How can an antibody grip a surface crowded with charges of both signs? On large ribosomal subunit protein uL11 from Aeropyrum pernix, our site spans helices, strands and loops where lysines, aspartates and glutamates mingle with tyrosines and aliphatic side chains. Covering such groups strips away water, a cost the binder must repay.

The target: MVKGSQVKPSTTELLLKAVSAKAPSGDPIHQKIGDLPFEKIVEIAIEKKPDLLAKTLKAAVKTILGSARSIGVTVDGKDPKEVTRQVDEGVYDAVLAKYEEKWEEAEG

The starting antibody Fv: VH: EVQLVQSGAEVKKPGASVKVSCKASGYTFTDYYIHWVRQAPGQGLEWIGYITTGFGITTYARKFQGRVTMTADTSTSTVYMELSSLRSEDTAVYYCARSGPGPGYAFDYWGQGTLVTVSS VL: DVQVTQSPSSLSASVGDRVTITCRSSQSLSFLGPVNYLSWYLHKPGKAPQLLIYEASNRASGVPDRFSGSGSGTDFTLTISSLQPEDFATYYCQQSYNTLYTFGQGTKVEIK

Backbone model:
Amino acid sequence: MVKGSQVKPSTTELLLKAVSAKAPSGDPIHQKIGDLPFEKIVEIAIEKKPDLLAKTLKAAVKTILGSARSIGVTVDGKDPKEVTRQVDEGVYDAVLAKYEEKWEEAEG
Amino acid sequence: EVQLVQSGAEVKKPGASVKVSCKASGYTFTDYYIHWVRQAPGQGLEWIGYITTGFGITTYARKFQGRVTMTADTSTSTVYMELSSLRSEDTAVYYCARSGPGPGYAFDYWGQGTLVTVSS
Amino acid sequence: DVQVTQSPSSLSASVGDRVTITCRSSQSLSFLGPVNYLSWYLHKPGKAPQLLIYEASNRASGVPDRFSGSGSGTDFTLTISSLQPEDFATYYCQQSYNTLYTFGQGTKVEIK
């Protein structure tokens, strides 16, 4: 019961909290509402594991990146689509390795 | 080799503006944030803000909101910081520094510093 | 805003001494996982600051193993296990938890 006895936060709520924004962008392509380091995307992916269909940490992270893109959040100062490609190319493998044990331990 | 090379020292009068440059080399410029940090004489380090070099998203410390503007030029791999309405308290060494996923978004490489002196 | 406060503001020590500097945050520096968004820097007059520790406990490349970081949540410590002559400097903690980064006020380490 991390967030009380309660309603667990949506992916969008976690992203908005992380960038200190009140609402998603009404124009995500042209109006960005904030930026997140990649590590926070990974942490959100692990928190949301029970709600995701993803079987691997990489797949979960790509789902969260898609959500970030849809609300106008950039990651490491880049479009989340570019970061997704970089994840596939192994650019973030060292960062992801730090979280693999926590991913395996998470319920989902 | 990663390098951040800053423009030279500036002497300004109160009320003027200063624009300091930071030219990056040795890495993919758009993969990293550039931060600005200053140190006034006898004071500690003070974070001014950052810019994302790809989309130009900026975040400024509250103290500098309205007086600082950061821009990036990807064609020259250069970030600029402009501070307006200068006061004597703005006399400081100004540093640029990068951050990114490698060392936990800490500032792993720093420019050499630019002394800005504000005096009448 | 997240504030970080260092203690002590200054200290004098001899070569070979164990030195401990603390950094306290006004809120937890962990988000949803194990990472604490806290770094330590060394700064000498006339030089750019140098990264020592990132994510509370990881030594940066090239930093001697006499430097170690520990702590989590709101309380963090930098330890120099055996002070060397080149270690007199001012040390800063810095939080990167949210988009508004802050440095501690600094701790000046002077050699007796």

All structures and outcomes here are computed from models of the interface rather than measured. Numbering is sequential along each chain, with no antibody scheme. Each design edits the baseline, the best design so far, and only improvements carry forward.

Problem: What is the predicted effect on binding of heavy-chain T53→P and F55→Y with light-chain F31→E and N58→T?

Solution: Negative. Light-chain F31 lies against target A18, K40, E43 and I44. Glutamate trades that packing for a salt bridge to target K40, but sits beside target E43, which probably repels it. Heavy-chain Y55 keeps phenylalanine's contacts, and the other edited positions make no lasting ones.

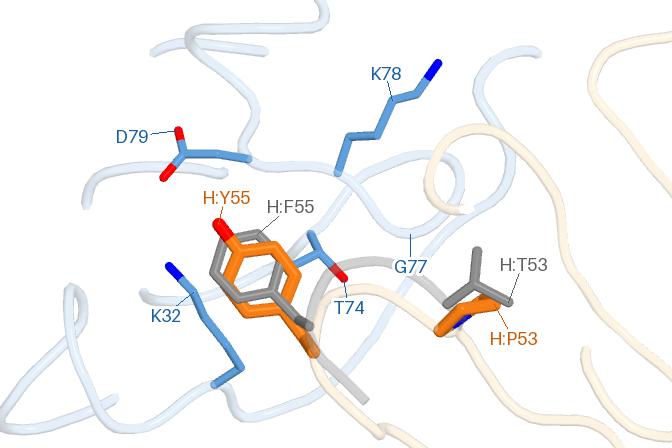
Heavy-chain F55→Y and T53→P with target K32, T74, K78 and D79, showing old side chains in gray, new in orange and target residues in blue. Only one of the repeated predictions is pictured each time, with dashes for its possible hydrogen bonds; only those that persist from model to model count as bonds in the text.

Problem: Is the design with heavy-chain T52→S and P101→G predicted to bind more strongly or weakly than the baseline?

Solution: Far more weakly. Serine swaps packing against target D35 and G77 for a hydrogen bond to the G77 backbone, while glycine gives up target Y92. Less buried surface and a floppier loop may both contribute.

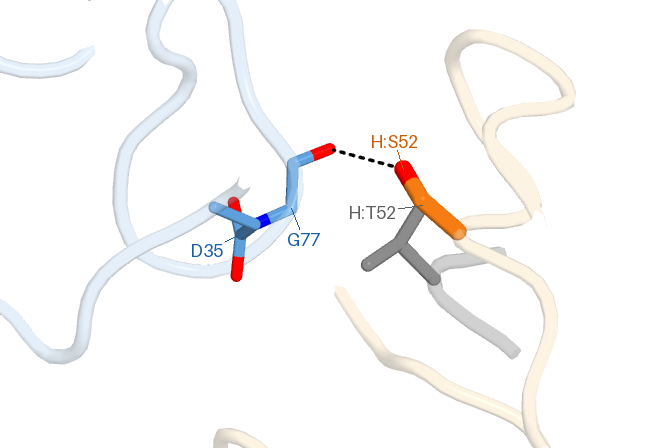
Heavy-chain T52→S with target D35 and G77.

Problem: With heavy-chain T58→A and light-chain P34→L, would the modelled binder hold on more firmly?

Solution: Yes, more firmly. Proline rests against target Y99 and K102, whereas leucine reaches target E43 and I46, plausibly a better hydrophobic fit. Heavy-chain position 58 has no stable contact either way. Both edits enter the baseline.

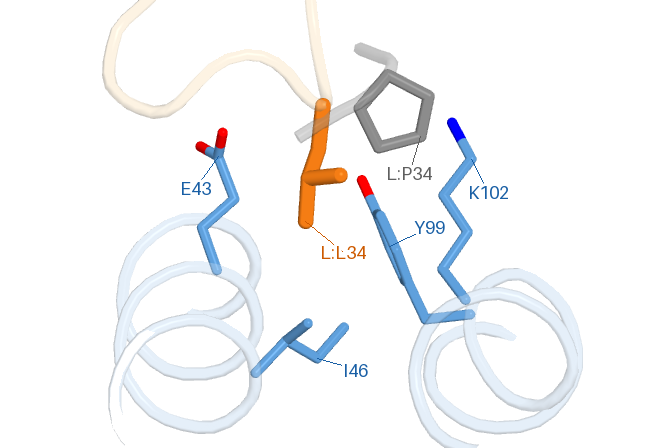
Light-chain P34→L with target E43, I46, Y99 and K102.

Problem: Should we expect heavy-chain F55→Y and P101→V with light-chain F31→L to leave binding intact, or change it?

Solution: Expect a change for the worse. Leucine leaves target K17, A18, K40 and I44 for E39 and Y99, keeping E43. Yet tyrosine adds a hydrogen bond to target D79, and valine adds packing with target E39 and V95, so the contacts offer no clear explanation.

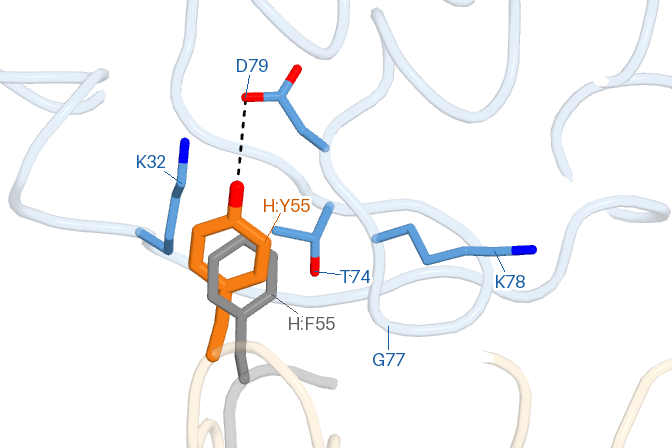
Heavy-chain F55→Y with target K32, T74, K78 and D79.

Problem: How does a design with heavy-chain F55→Y, A58→T and P101→V plus light-chain L100→P fare against the baseline?

Solution: It is predicted to fare slightly better. Tyrosine packs less widely than phenylalanine but hydrogen-bonds to the target D79 backbone, and valine retains target Y92. The other edited positions make no steady contact. Elsewhere, the binder's backbone gains hydrogen bonds to target E39 and E43. All four edits carry forward, none with individual credit.

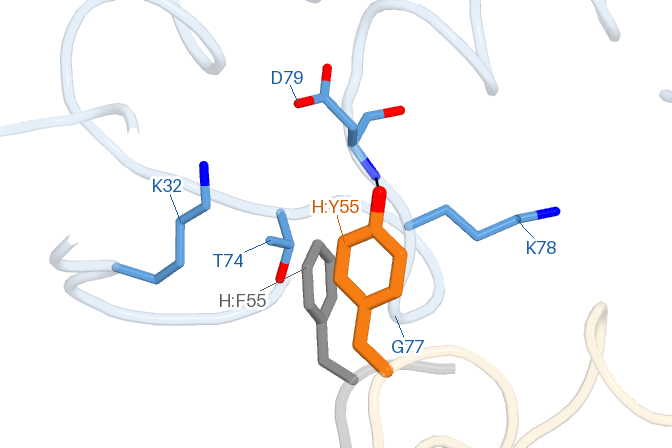
Heavy-chain F55→Y with target T74, G77, K78 and D79.

Problem: What do light-chain Y54→D and N98→F do to predicted binding?

Solution: The effect is strongly negative. Phenylalanine settles against target A18 and S20, which asparagine only brushes, and aspartate loses tyrosine's faint contact with target K98. These modest changes hardly explain the drop, though light-chain V35 also loses a backbone hydrogen bond to target E43.

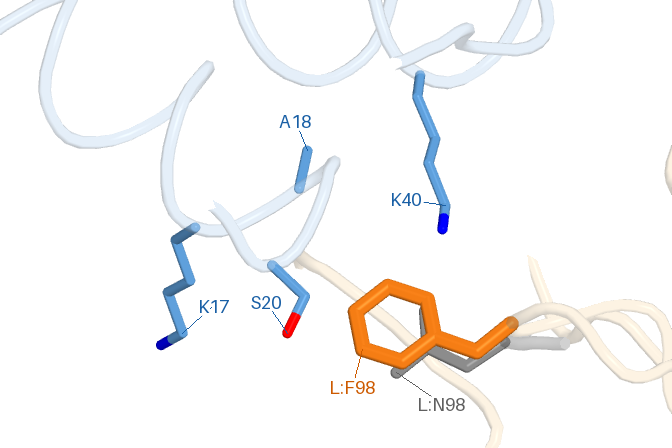
Light-chain N98→F with target K17, A18, S20 and K40.

Problem: Do light-chain F31→Y and Y37→Q make a stronger or weaker predicted binder?

Solution: Neither, it is about on par, and the baseline stays. The pose shifts, with the new tyrosine against target E39, E43 and Y99, away from A18 and I44. Glutamine hydrogen-bonds to target E39 where its predecessor bonds to E43. The exchanges apparently balance.

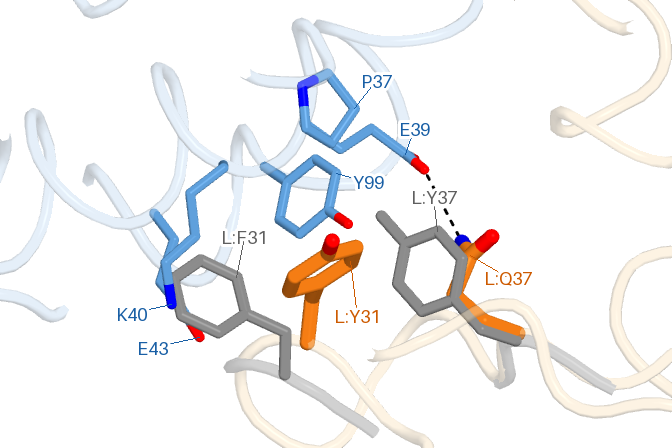
Light-chain F31→Y and Y37→Q with target E39, E43 and Y99, the old binder overlaid on the new pose.

Problem: Given heavy-chain Y55→F and I57→P with light-chain L34→P and P100→L, would the modelled grip be firmer?

Solution: No, far less firm. Lacking the hydroxyl, heavy-chain F55 loses the hydrogen bond to target D79. Light-chain P34 keeps target K102 but loses I46 and the backbone hydrogen bond to E43, which proline cannot donate. Heavy-chain P57 gains packing around target G34 and D35, evidently without compensating.

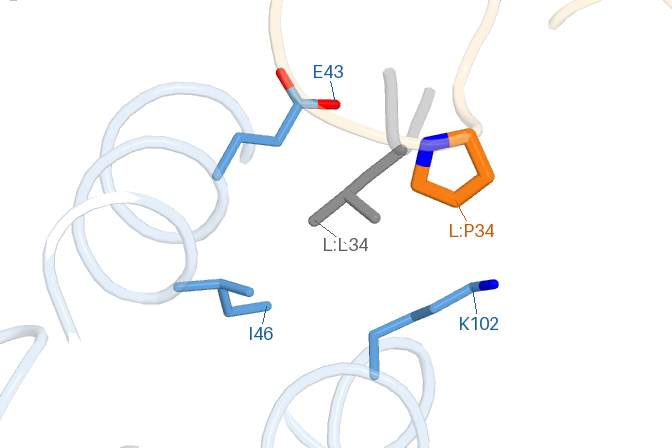
Light-chain L34→P with target E43, I46 and K102.

Problem: Should we expect binding to change with heavy-chain Y105→F and light-chain F31→H, L32→R and Y37→M?

Solution: Yes, expect it to be much worse. Both replaced tyrosines supply hydrogen bonds, to target D35 and E43, and the replaced phenylalanine and leucine cover target I44. Losing these may matter, but the new complex is too uncertain for its contacts to be read.

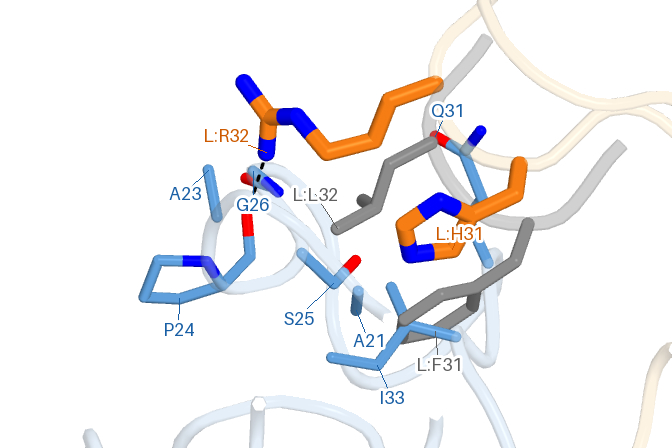
Light-chain L32→R and F31→H with target A21, P24, Q31 and I33, the old binder overlaid on the new pose.

Problem: How does the design with heavy-chain G102→A and light-chain F31→L and L34→V compare with the baseline?

Solution: It is predicted to fare better, and all three edits are kept. In a shifted pose, leucine meets target E39, E43 and Y99, leaving the patch around A18 and I44. Valine exchanges target E43 and I46 for K98 and Y99, retaining K102. Alanine loses glycine's marginal contacts. Gathering aliphatic groups around target Y99 may help, but light-chain F31→L also appears in an earlier losing design, so context seems to matter.

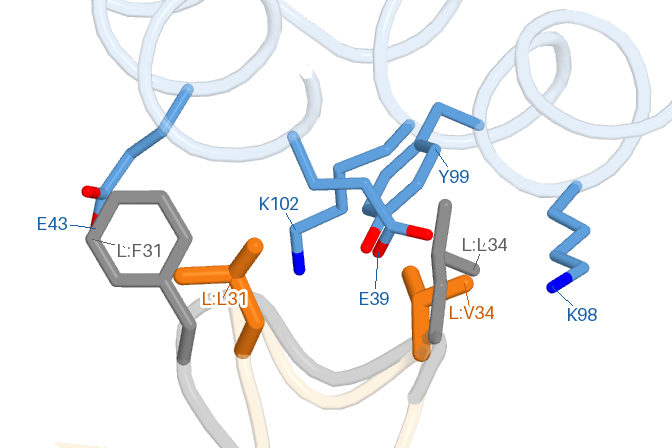
Light-chain F31→L and L34→V with target E39, E43, K98, Y99 and K102, the old binder overlaid on the new pose.

Problem: What is the computed effect of heavy-chain T52→R and I57→L with light-chain L32→W and Y37→H?

Solution: Strongly negative. In the baseline, heavy-chain T52 fits against target D35 and G77, and light-chain L32 against target E43, I46, Y99 and K102. Arginine and tryptophan may be too bulky there, but without a reliable pose this remains a guess.

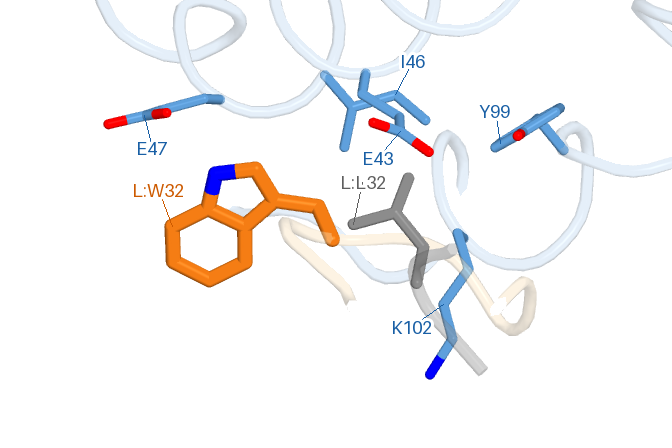
Light-chain L32→W with target E43, I46, Y99 and K102.

Problem: Is predicted binding stronger or weaker with heavy-chain Y55→S and D108→E plus light-chain L32→F and V35→S?

Solution: Weaker. Heavy-chain S55 trades broad packing for hydrogen bonds to the target G77 backbone. Light-chain S35 trades packing on target Y99 for hydrogen bonds to E39, K98 and Y99. Phenylalanine keeps leucine's partners, and heavy-chain position 108 has none. The new bonds probably fail to repay the lost packing.

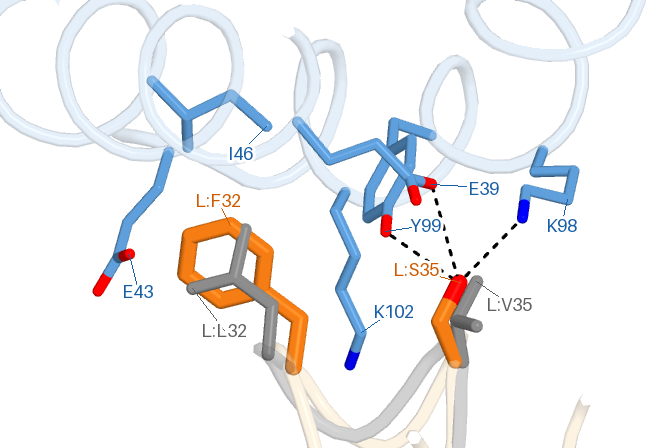
Light-chain L32→F and V35→S with target E39, I46, K98 and Y99.

Problem: Would heavy-chain Y105→H with light-chain L31→F and V34→R give a firmer predicted hold?

Solution: No, a looser one. Histidine keeps only target P37, losing tyrosine's hydrogen bonds to D76 and the F38 backbone. Phenylalanine and arginine both leave target Y99, and arginine's new salt bridge with target E47 seems insufficient recompense.

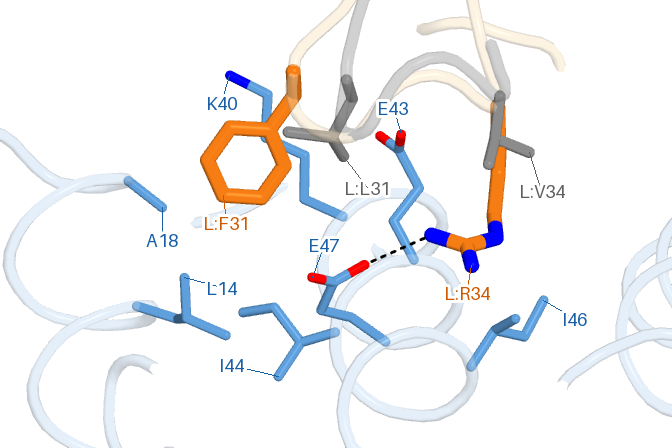
Light-chain L31→F and V34→R with target A18, K40, I44, I46 and E47, the old binder overlaid on the new pose.

Problem: Should we expect heavy-chain D31→S and I57→F with light-chain L31→F and Y37→S to preserve binding, or alter it?

Solution: Expect it to worsen. Heavy-chain S31 loses the salt bridge to target K78, and light-chain S37 loses hydrogen bonds to target E39 and Y99, probably for lack of reach. Heavy-chain F57 exchanges target D35 and T74 for I33, while light-chain F31 keeps leucine's partners.

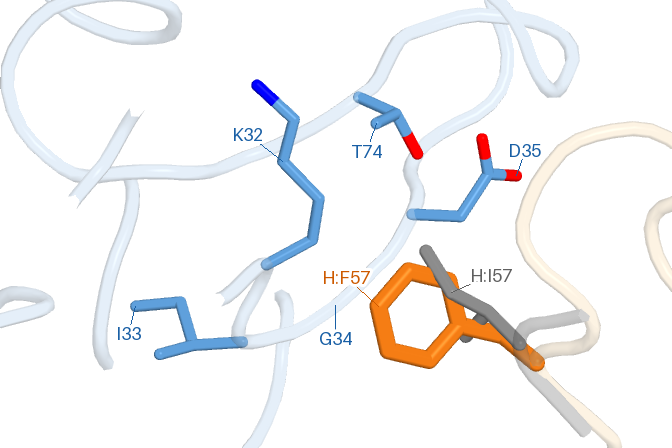
Heavy-chain I57→F with target K32, I33, G34, D35 and T74.

Problem: How does heavy-chain Y55→E with light-chain L31→T fare?

Solution: Far worse than the baseline, by prediction. Of tyrosine's target partners K32, T74, K78 and D79, glutamate keeps only K78, and it approaches target E82, a likely repulsion. The pose shifts and heavy-chain D31 loses its salt bridge. Threonine retains leucine's contacts.

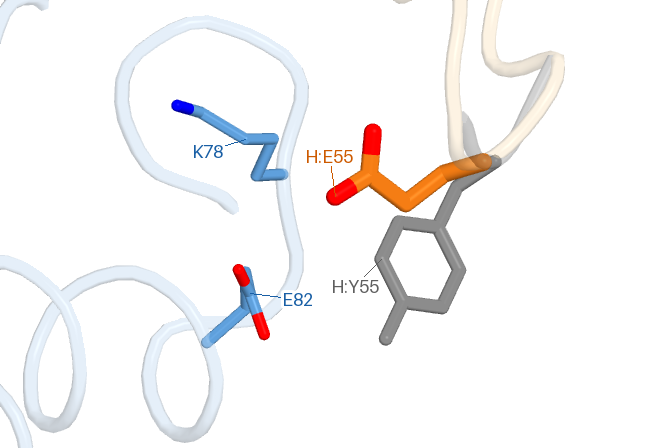
Heavy-chain Y55→E with target K78 and E82, the old binder overlaid on the new pose.

Problem: What effect is predicted for heavy-chain A102→G with light-chain L31→Q, V34→P and N58→T?

Solution: A negative one. Glutamine merely grazes target K40 and E43, whereas leucine packs against E39, E43 and Y99. Proline loses target K102, and neighbouring light-chain L32 loses target E43 and Y99, suggesting a loosened cluster. Neither other edited position makes a stable contact.

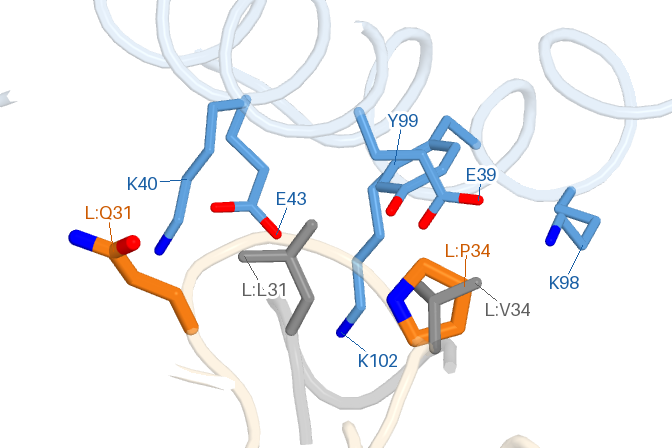
Light-chain V34→P and L31→Q with target E43, K98, Y99 and K102.

Problem: Do heavy-chain Y33→H and Y105→I strengthen or weaken predicted binding?

Solution: They weaken it greatly. Histidine keeps target D76 but loses packing and hydrogen bonding with D35. Isoleucine holds none of tyrosine's contacts with target P37, F38, E39 and D76. Tyrosine's reach and hydroxyl probably suit these aspartates.

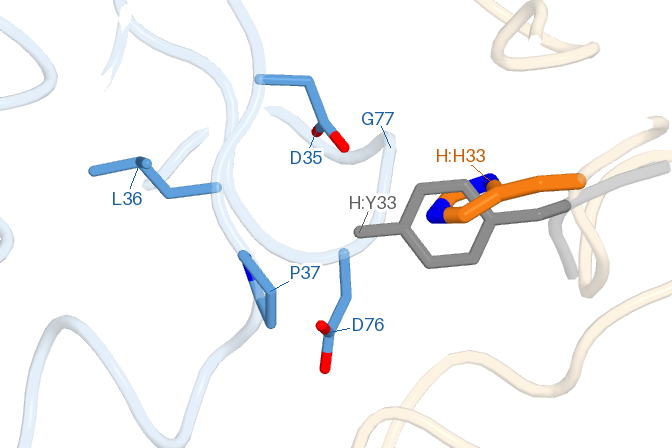
Heavy-chain Y33→H with target D35, P37 and D76.

The best design overall carries heavy-chain F55→Y, P101→V and G102→A with light-chain F31→L, P34→V and L100→P. Its interface is confidently modelled, and it is predicted to bind far better than the start.

Its sequence: VH: EVQLVQSGAEVKKPGASVKVSCKASGYTFTDYYIHWVRQAPGQGLEWIGYITTGYGITTYARKFQGRVTMTADTSTSTVYMELSSLRSEDTAVYYCARSGVAPGYAFDYWGQGTLVTVSS VL: DVQVTQSPSSLSASVGDRVTITCRSSQSLSLLGVVNYLSWYLHKPGKAPQLLIYEASNRASGVPDRFSGSGSGTDFTLTISSLQPEDFATYYCQQSYNTPYTFGQGTKVEIK

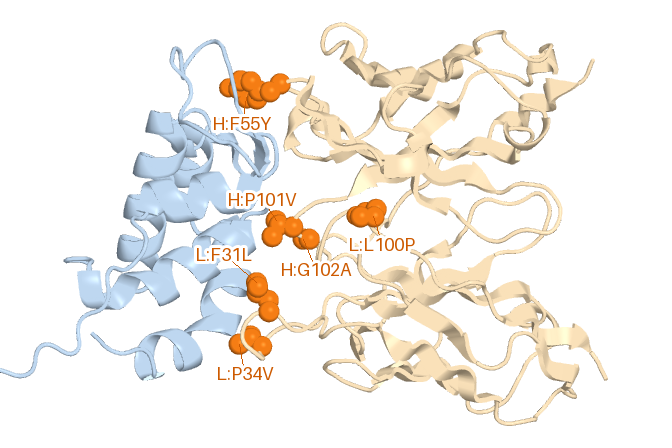
The final complex, with the target pale blue, the binder pale orange and side chains that differ from the start as orange spheres.

What, then, does this target want? Edits always come in groups here, so each preference is an inference. On the heavy chain, the predictions favor tyrosines at 33 and 105 to hydrogen-bond with target D35 and D76, and aspartate at 31 to pair with target K78. They favor an aromatic ring at heavy-chain 55, packing alongside T52 and I57, and valine at 101 against target Y92 and V95.

On the light chain, they favor aliphatic L31, L32, V34 and V35 around target Y99, with a long hydrogen-bonding side chain at 37 reaching target E39. They disfavor replacing the heavy-chain interface tyrosines, trading packing for serine or glycine, and placing glutamate beside the target's acids. Charged as this surface is, the modelled complexes do best with close packing and a few well-placed polar bonds.